Biochemist: A mostly helical surface that mixes greasy and charged side chains poses a problem: how do you cover the grease without stranding a charge? Our target is the MPN domain of UPF0758 protein Pcryo_2119 from Psychrobacter cryohalolentis.

Target: GLGRSQMVKDYISTQLRGEPREVFAVLCLDNALNLINFEILFTGGISSCSVCIKHVLRHALSHAASQLIIAHNHPHTDAKPSTADNLLTYELKKACDLIDLSLIDHVIVGRNETLSYAENSLP

Starting nanobody: DVQLQESGGGLVQAGGSLRLSCAASGSISSFFVTGWWRQAPGKEREFVARITSGGSILLADSVKGRFTISIDSAENTLALQMNRLKPEDTAVYYCFALEDRAYWGQGTQVTVSS

Predicted starting complex, target first:
């Protein structure tokens, strides 16, 4: 199941590897970490804004999710988080906490590697 | 800018009921999510309940079956009906709204005596 970090990274890598442009996806999960829904919500570069976060949360709530993983790719570079990636993750985590929704990981699929925030003790 | 103001708090004996209201300067039924958190003395804030603009409700396990959350569009208020109150429900109750950002009320004290 999606309860193991490597299995989650592999699933996400399979879904996002080969996308020629930067895309942003959300994995909606139940309390037992079963995958409810995987969906690419945005294409193009990631930016942190309240409209984008609200869209992610609306999507999650429409699927009755309890927990989320967000994911995106860096099609031309490594999986190292950018400043914008970190800001988005921080702001989304705060918004999730407010409404009792858990953001449990952010996974970045780089050109040759995949990074998990949770595995690297990232914020 | 959204302003929120709670009312309805007070002192009540265990087993009793209170109804909290939260008035908003904007249309409360149109906010993405509205709800309640509480904070007991010396403890961190604790989620109580939320309701979405589409009517989807989530209650904390500790209050399920005892508390009800609702929106009164005519009065432009968010309500929290609290029944079968217990001493552990004693806290300051905060209304919140999530839209472009989080907005908070000032809080209303609920005290449940045994």
């Amino acid at each position: 199941g999606l309860g193991r970090s490597q299995m989650v990274k592999d699933y996400i890598s399979t879904q996002l590897r080969g996308e020629p442009r930067e895309v942003f996806a959300v994995l909606c999960l139940d309390n037992a970490l079963n995958l409810i829904n995987f969906e690419i919500l945005f294409t193009g570069g990631i930016s942190s804004c309240s409209v984008c976060i609200k869209h992610v949360l609306r999507h999650a709530l429409s699927h009755a999710a309890s927990q989320l993983i967000i994911a995106h790719n860096h099609p031309h570079t490594d999986a190292k988080p950018s400043t914008a990636d970190n800001l988005l993750t921080y702001e989304l985590k705060k918004a999730c906490d407010l409404i009792d929704l858990s953001l449990i990981d952010h996974v970045i699929v780089g050109r040759n590697e995949t990074l998990s925030y949770a595995e690297n003790s990232l914020p | 800018d959204v302003q929120l103001q709670e009312s309805g708090g007070g002192l009540v004996q265990a087993g009793g009921s209170l109804r909290l209201s939260c008035a908003a300067s904007g249309s409360i039924s149109s906010f993405f999510v509205t709800g309640w958190w509480r904070q007991a003395p010396g403890k961190e804030r604790e989620f109580v309940a939320r309701i979405t603009s589409g009517g989807s409700i989530l209650l904390a396990d500790s209050v399920k079956g005892r508390f009800t959350i609702s929106i009164d569009s005519a009065e432009n208020t968010l309500a929290l009906q609290m029944n079968r109150l217990k001493p552990e429900d004693t806290a300051v109750y905060y209304c919140f709204a999530l839209e472009d950002r989080a907005y908070w009320g000032q809080g209303t004290q609920v005290t449940v005596s045994s």

Structural biologist: Structures and binding effects alike are computed, so they may be mistaken. Numbering is sequential along each chain, not an antibody scheme. Each step modifies the incumbent, the best design so far.

Biochemist: Do L to Q at position 98 and D to E at position 100, in CDR3, raise binding?

Structural biologist: They don't; predicted binding falls sharply, and no reliable pose emerges. Binder L98 had packed against target L98, while binder D100 had no steady partner. Losing the hydrophobic contact is a plausible cause, but the replacements aren't separated.

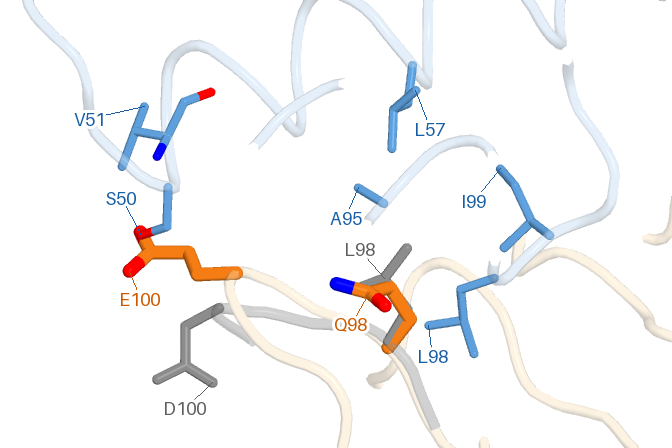
Positions 98 (L to Q) and 100 (D to E), overlaid on the earlier pose near target A95, L98 and I99, with old side chains gray, new orange and target residues blue. The close-ups each come from a single predicted structure, whose polar contacts are dashed; the text follows the consensus of the predictions, so the two can differ.

Biochemist: Which way does F to I at position 31, in CDR1, shift affinity?

Structural biologist: Upward, by prediction, and this becomes the incumbent. Neither residue steadily touches the target, so contacts don't explain the gain.

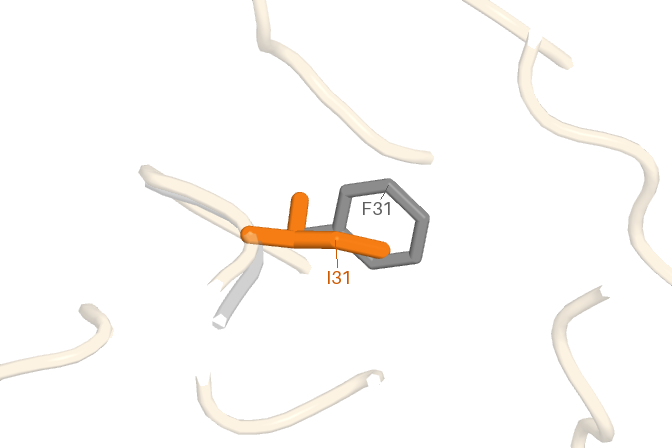
F to I at position 31, with no target residue close enough to draw.

Biochemist: Is affinity gained or lost with R to L at position 50, in CDR2, plus F to W at position 96, in CDR3?

Structural biologist: Much is likely lost. Binder R50 had rested on target I99, and F96 on target L98 and I99; now the pose is uncertain. Either replacement could disturb that packing.

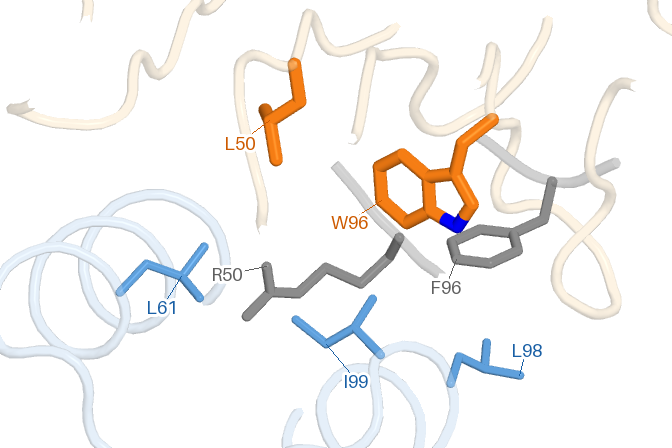
R to L at position 50 and F to W at position 96, near target L61, L98 and I99.

Biochemist: Does F to L at position 32, in CDR1, make a better or worse binder?

Structural biologist: A worse one, as modelled. The ring lay against target K54, L57, R58 and L61. Leucine misses K54, and new contacts elsewhere, with target L61 and I99, apparently don't compensate.

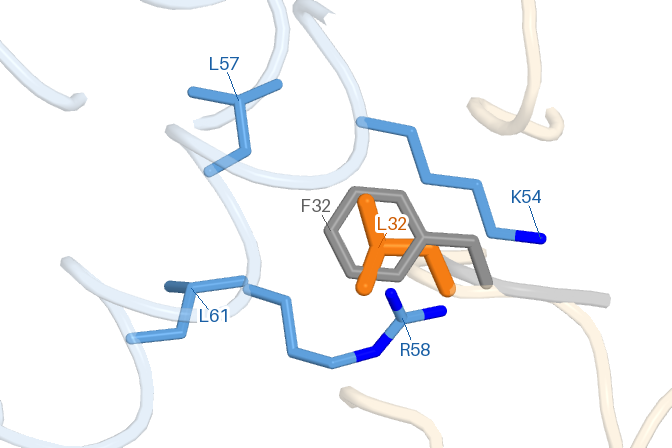
F to L at position 32, beside target K54, L57, R58 and L61.

Biochemist: Does G to S at position 54, in CDR2, raise binding?

Structural biologist: It doesn't; predicted binding is flat. Neither residue has a lasting target contact, and the incumbent keeps glycine.

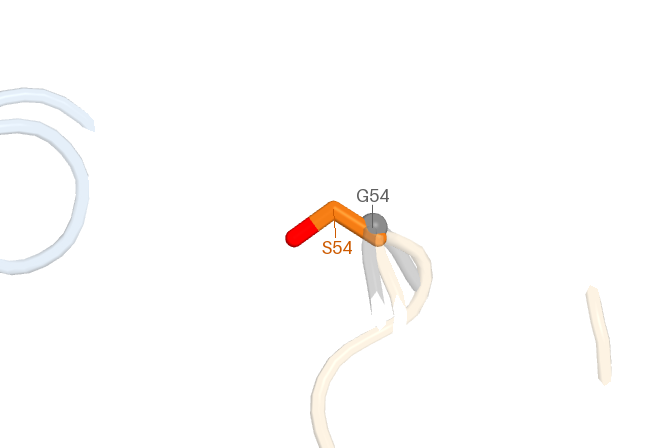
G to S at position 54, with no target residue in drawing range.

Biochemist: Predict the shift for D to R at position 100.

Structural biologist: Steeply downward; affinity likely drops. The aspartate only grazed target S50, and with arginine no convincing pose forms. A long, positive side chain may be unwelcome near target K54, though that is inference.

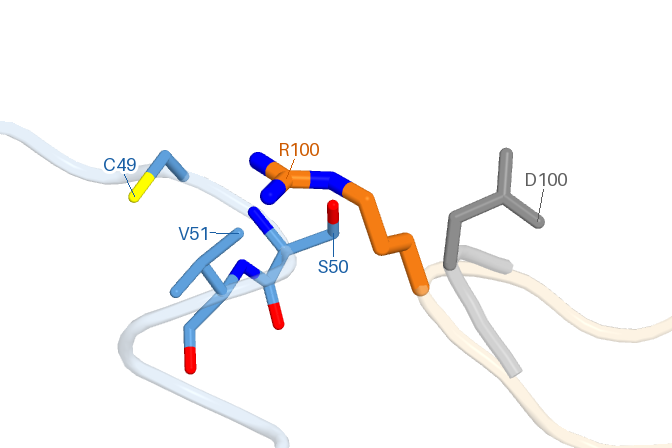
D to R at position 100, overlaid on the earlier pose near target C49, S50 and V51.

Biochemist: Assess V to E at position 33, in CDR1, with L to T at position 98.

Structural biologist: Likely to lose a great deal of affinity. Binder V33 had covered target I99, and binder L98 target L98; the variant has no dependable pose. Burying polar groups there would cost hydration, but neither replacement can be blamed alone.

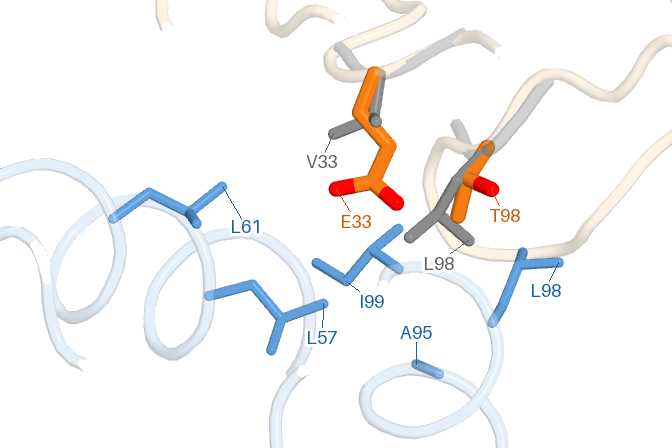
V to E at position 33 and L to T at position 98, overlaid on the earlier pose near target L98 and I99.

Biochemist: Better or worse with T to S at position 52, in CDR2?

Structural biologist: A better predicted binder, and the new incumbent. Both residues just brush target L61, but binder R50 gains a hydrogen bond to the backbone of target I99. Removing the methyl may let that arginine settle.

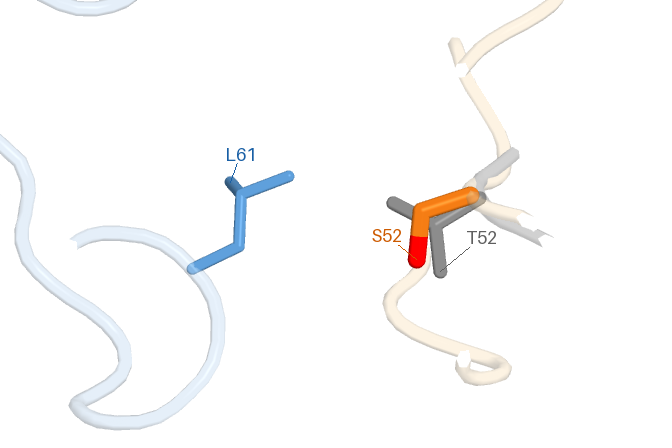
T to S at position 52, beside target L61.

Biochemist: Say whether L to F at position 98 raises binding.

Structural biologist: It doesn't; it lowers predicted binding. The ring keeps target L98 and adds target L57 and A95. Touching more evidently needn't mean fitting better.

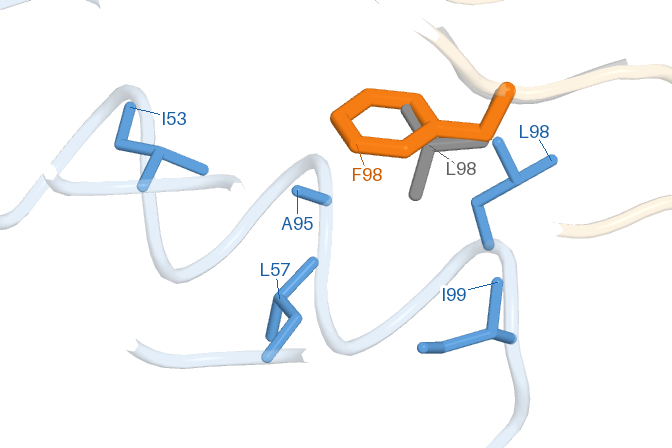
L to F at position 98, near target L57, A95 and L98.

Biochemist: Which direction for L to M at position 98?

Structural biologist: Downward; affinity likely drops. Methionine keeps target L98 and reaches A95, but the binder's framework F47 loses target I99. Leucine's compact, branched shape may suit this spot better than a ring or a flexible chain.

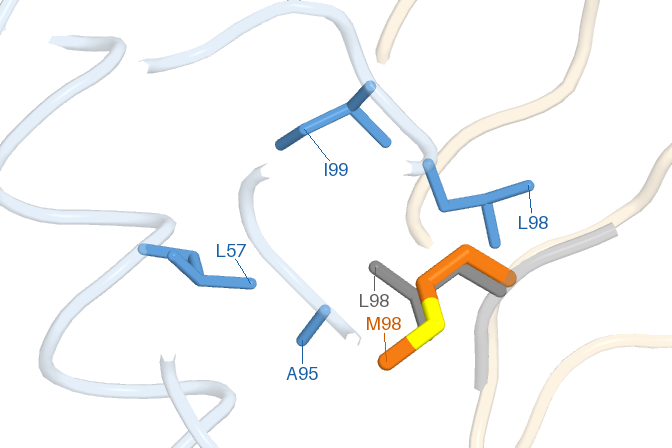
L to M at position 98, near target A95, L98 and I99.

Biochemist: Gain or loss for E to D at position 99, in CDR3?

Structural biologist: Likely neither; affinity probably holds. Either acid forms a salt bridge with target K54, suggesting charge matters more than reach. The incumbent keeps glutamate.

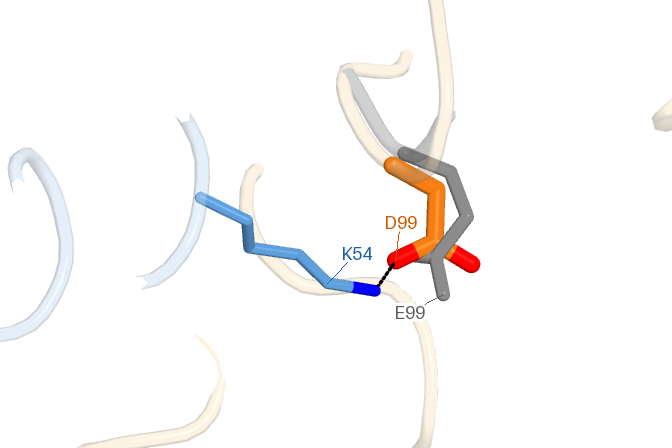
E to D at position 99, beside target K54.

Biochemist: Do S to D at position 53 and L to K at position 58, in CDR2, make a better or worse binder?

Structural biologist: Better, the predictions say, and both enter the incumbent. Binder S53 had no steady contact; aspartate pairs with target R58. Binder L58 merely packed against target D100; lysine keeps that contact and adds a salt bridge and a hydrogen bond to its backbone. Both complement target charges, so the credit can't be divided.

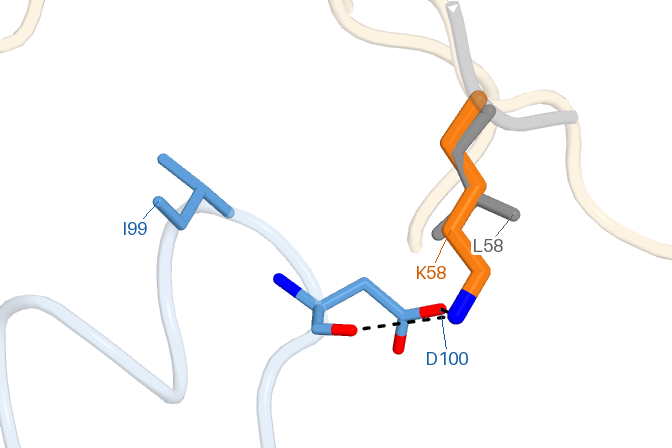
L to K at position 58, near target I99 and D100.

Biochemist: Does V to P at position 33 raise binding?

Structural biologist: It doesn't; predicted binding plunges. Proline still touches target I99, but neighbouring binder F32 stops packing against target K54, L57 and R58. Its backbone gains a hydrogen bond to K54, and binder A102 reaches target L98, yet proline's rigidity probably misplaces the ring.

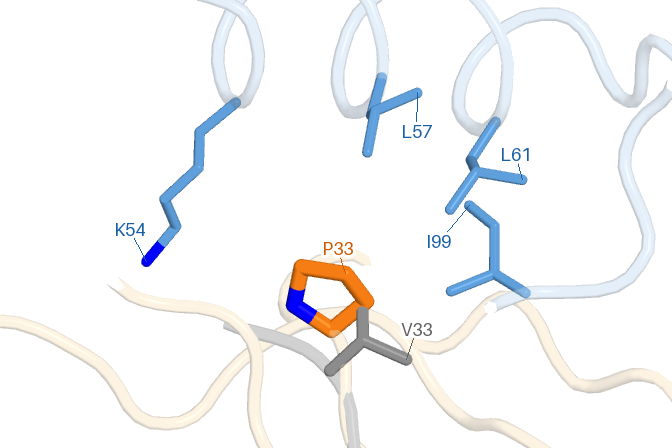
V to P at position 33, near target K54, L57, L61 and I99.

Biochemist: Where does F to H at position 96 send affinity?

Structural biologist: Far downward, as computed. Phenylalanine spanned target L98 and I99; histidine holds only L98. Binder F47 loses target I99, and binder L98 trades target A95 and L98 for I99. The smaller, polar ring seems to unsettle the whole cluster.

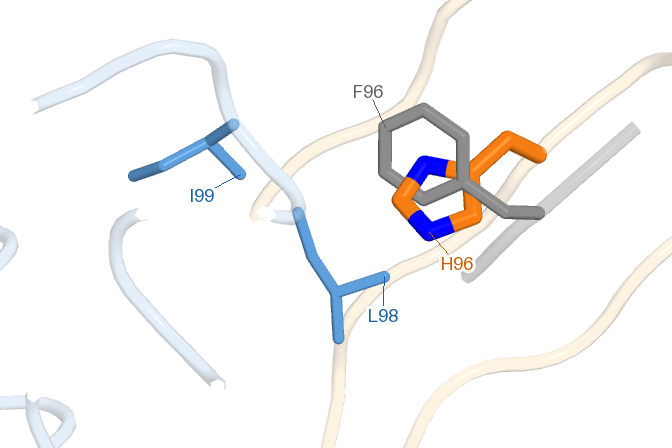
F to H at position 96, beside target L98 and I99.

Biochemist: Assess D to G at position 100.

Structural biologist: Affinity probably holds, and the incumbent stays. Both residues only skim target S50. The acid seems dispensable, so arginine's earlier penalty probably came from what it added.

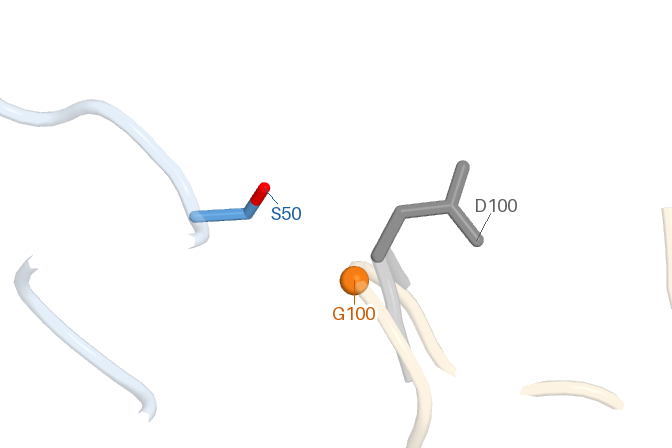
D to G at position 100, beside target S50.

Biochemist: Better or worse with S to K at position 52 and S to L at position 56, in CDR2?

Structural biologist: Much worse, by prediction. Both serines grazed target L61, and both replacements pack against it, but the lysine lies near the like charge of target R58. Repulsion is plausible, though leucine may contribute.

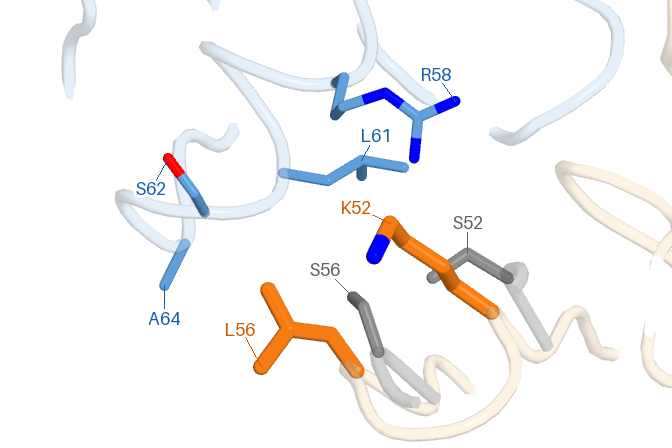
S to K at position 52 and S to L at position 56, near target R58 and L61.

Biochemist: Do R to F at position 50 and E to Y at position 99 raise binding?

Structural biologist: They don't; modelled binding drops. Phenylalanine packs against target L61 and I99 but cannot make arginine's hydrogen bond to the I99 backbone. Tyrosine gives up the salt bridge to target K54, and binder L98 loses target A95. Any of these losses could matter.

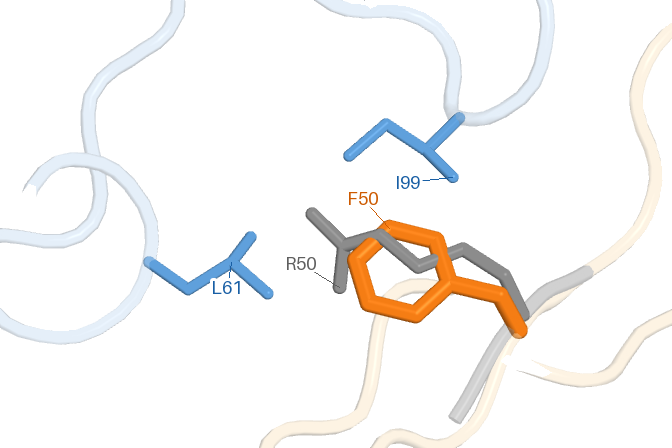
R to F at position 50, beside target L61 and I99.

Biochemist: Predict the direction for F to I at position 32.

Structural biologist: Downward; affinity likely drops. Isoleucine keeps target K54, L57 and R58, but binder E99 loses its bridge to K54 and binder L98 loses target A95. Since leucine also fared worse, the flat ring may matter beyond its greasiness.

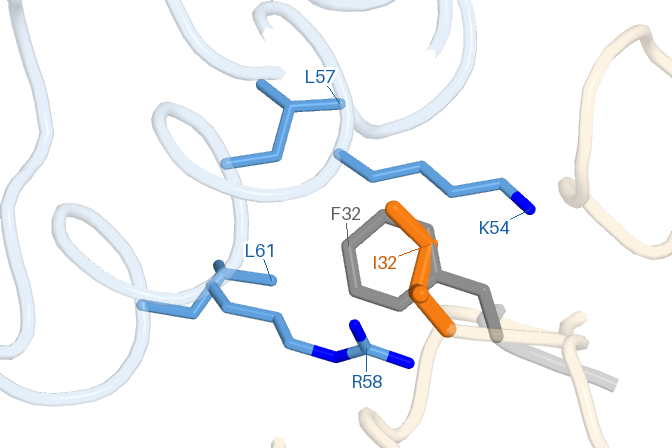
F to I at position 32, beside target K54, L57, R58 and L61.

Biochemist: Which design comes out best?

Structural biologist: The one carrying F to I at position 31, T to S at position 52, S to D at position 53 and L to K at position 58. It is predicted to bind far better than the start, with a confidently modelled interface.

Final nanobody: DVQLQESGGGLVQAGGSLRLSCAASGSISSIFVTGWWRQAPGKEREFVARISDGGSIKLADSVKGRFTISIDSAENTLALQMNRLKPEDTAVYYCFALEDRAYWGQGTQVTVSS

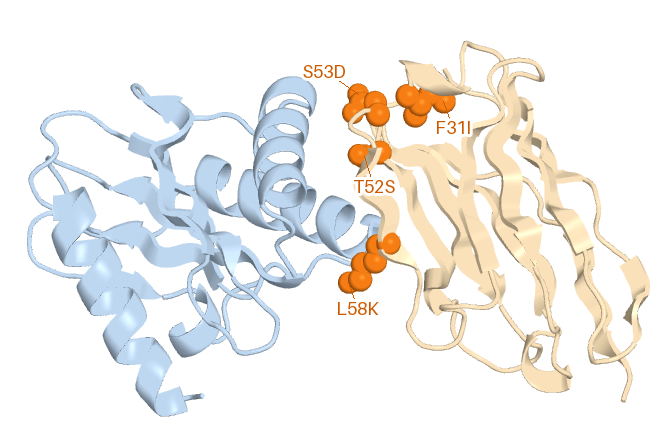
The final complex, with target pale blue, binder pale orange and side chains differing from the start as orange spheres.

Biochemist: So what does this target want?

Structural biologist: The predictions favor close-fitting hydrophobic cover for target L98 and I99, from binder V33, F96 and L98 and framework W37, F47 and W104, though those framework residues are never varied. Binder W37 and R50 add hydrogen bonds to the target backbone. Binder position 32 prefers phenylalanine, lying against target K54, L57 and R58, and position 52 a small serine.

Around that core, they favor complementary charges: acids at binder 99 and 53 for target K54 and R58, and lysine at binder 58 for target D100. They disfavor proline at binder 33, histidine at 96, phenylalanine or methionine at 98, and arginine at 100. On evidence from paired replacements only, they also argue against polar residues at binder 33 or 98 and a positive charge beside target R58.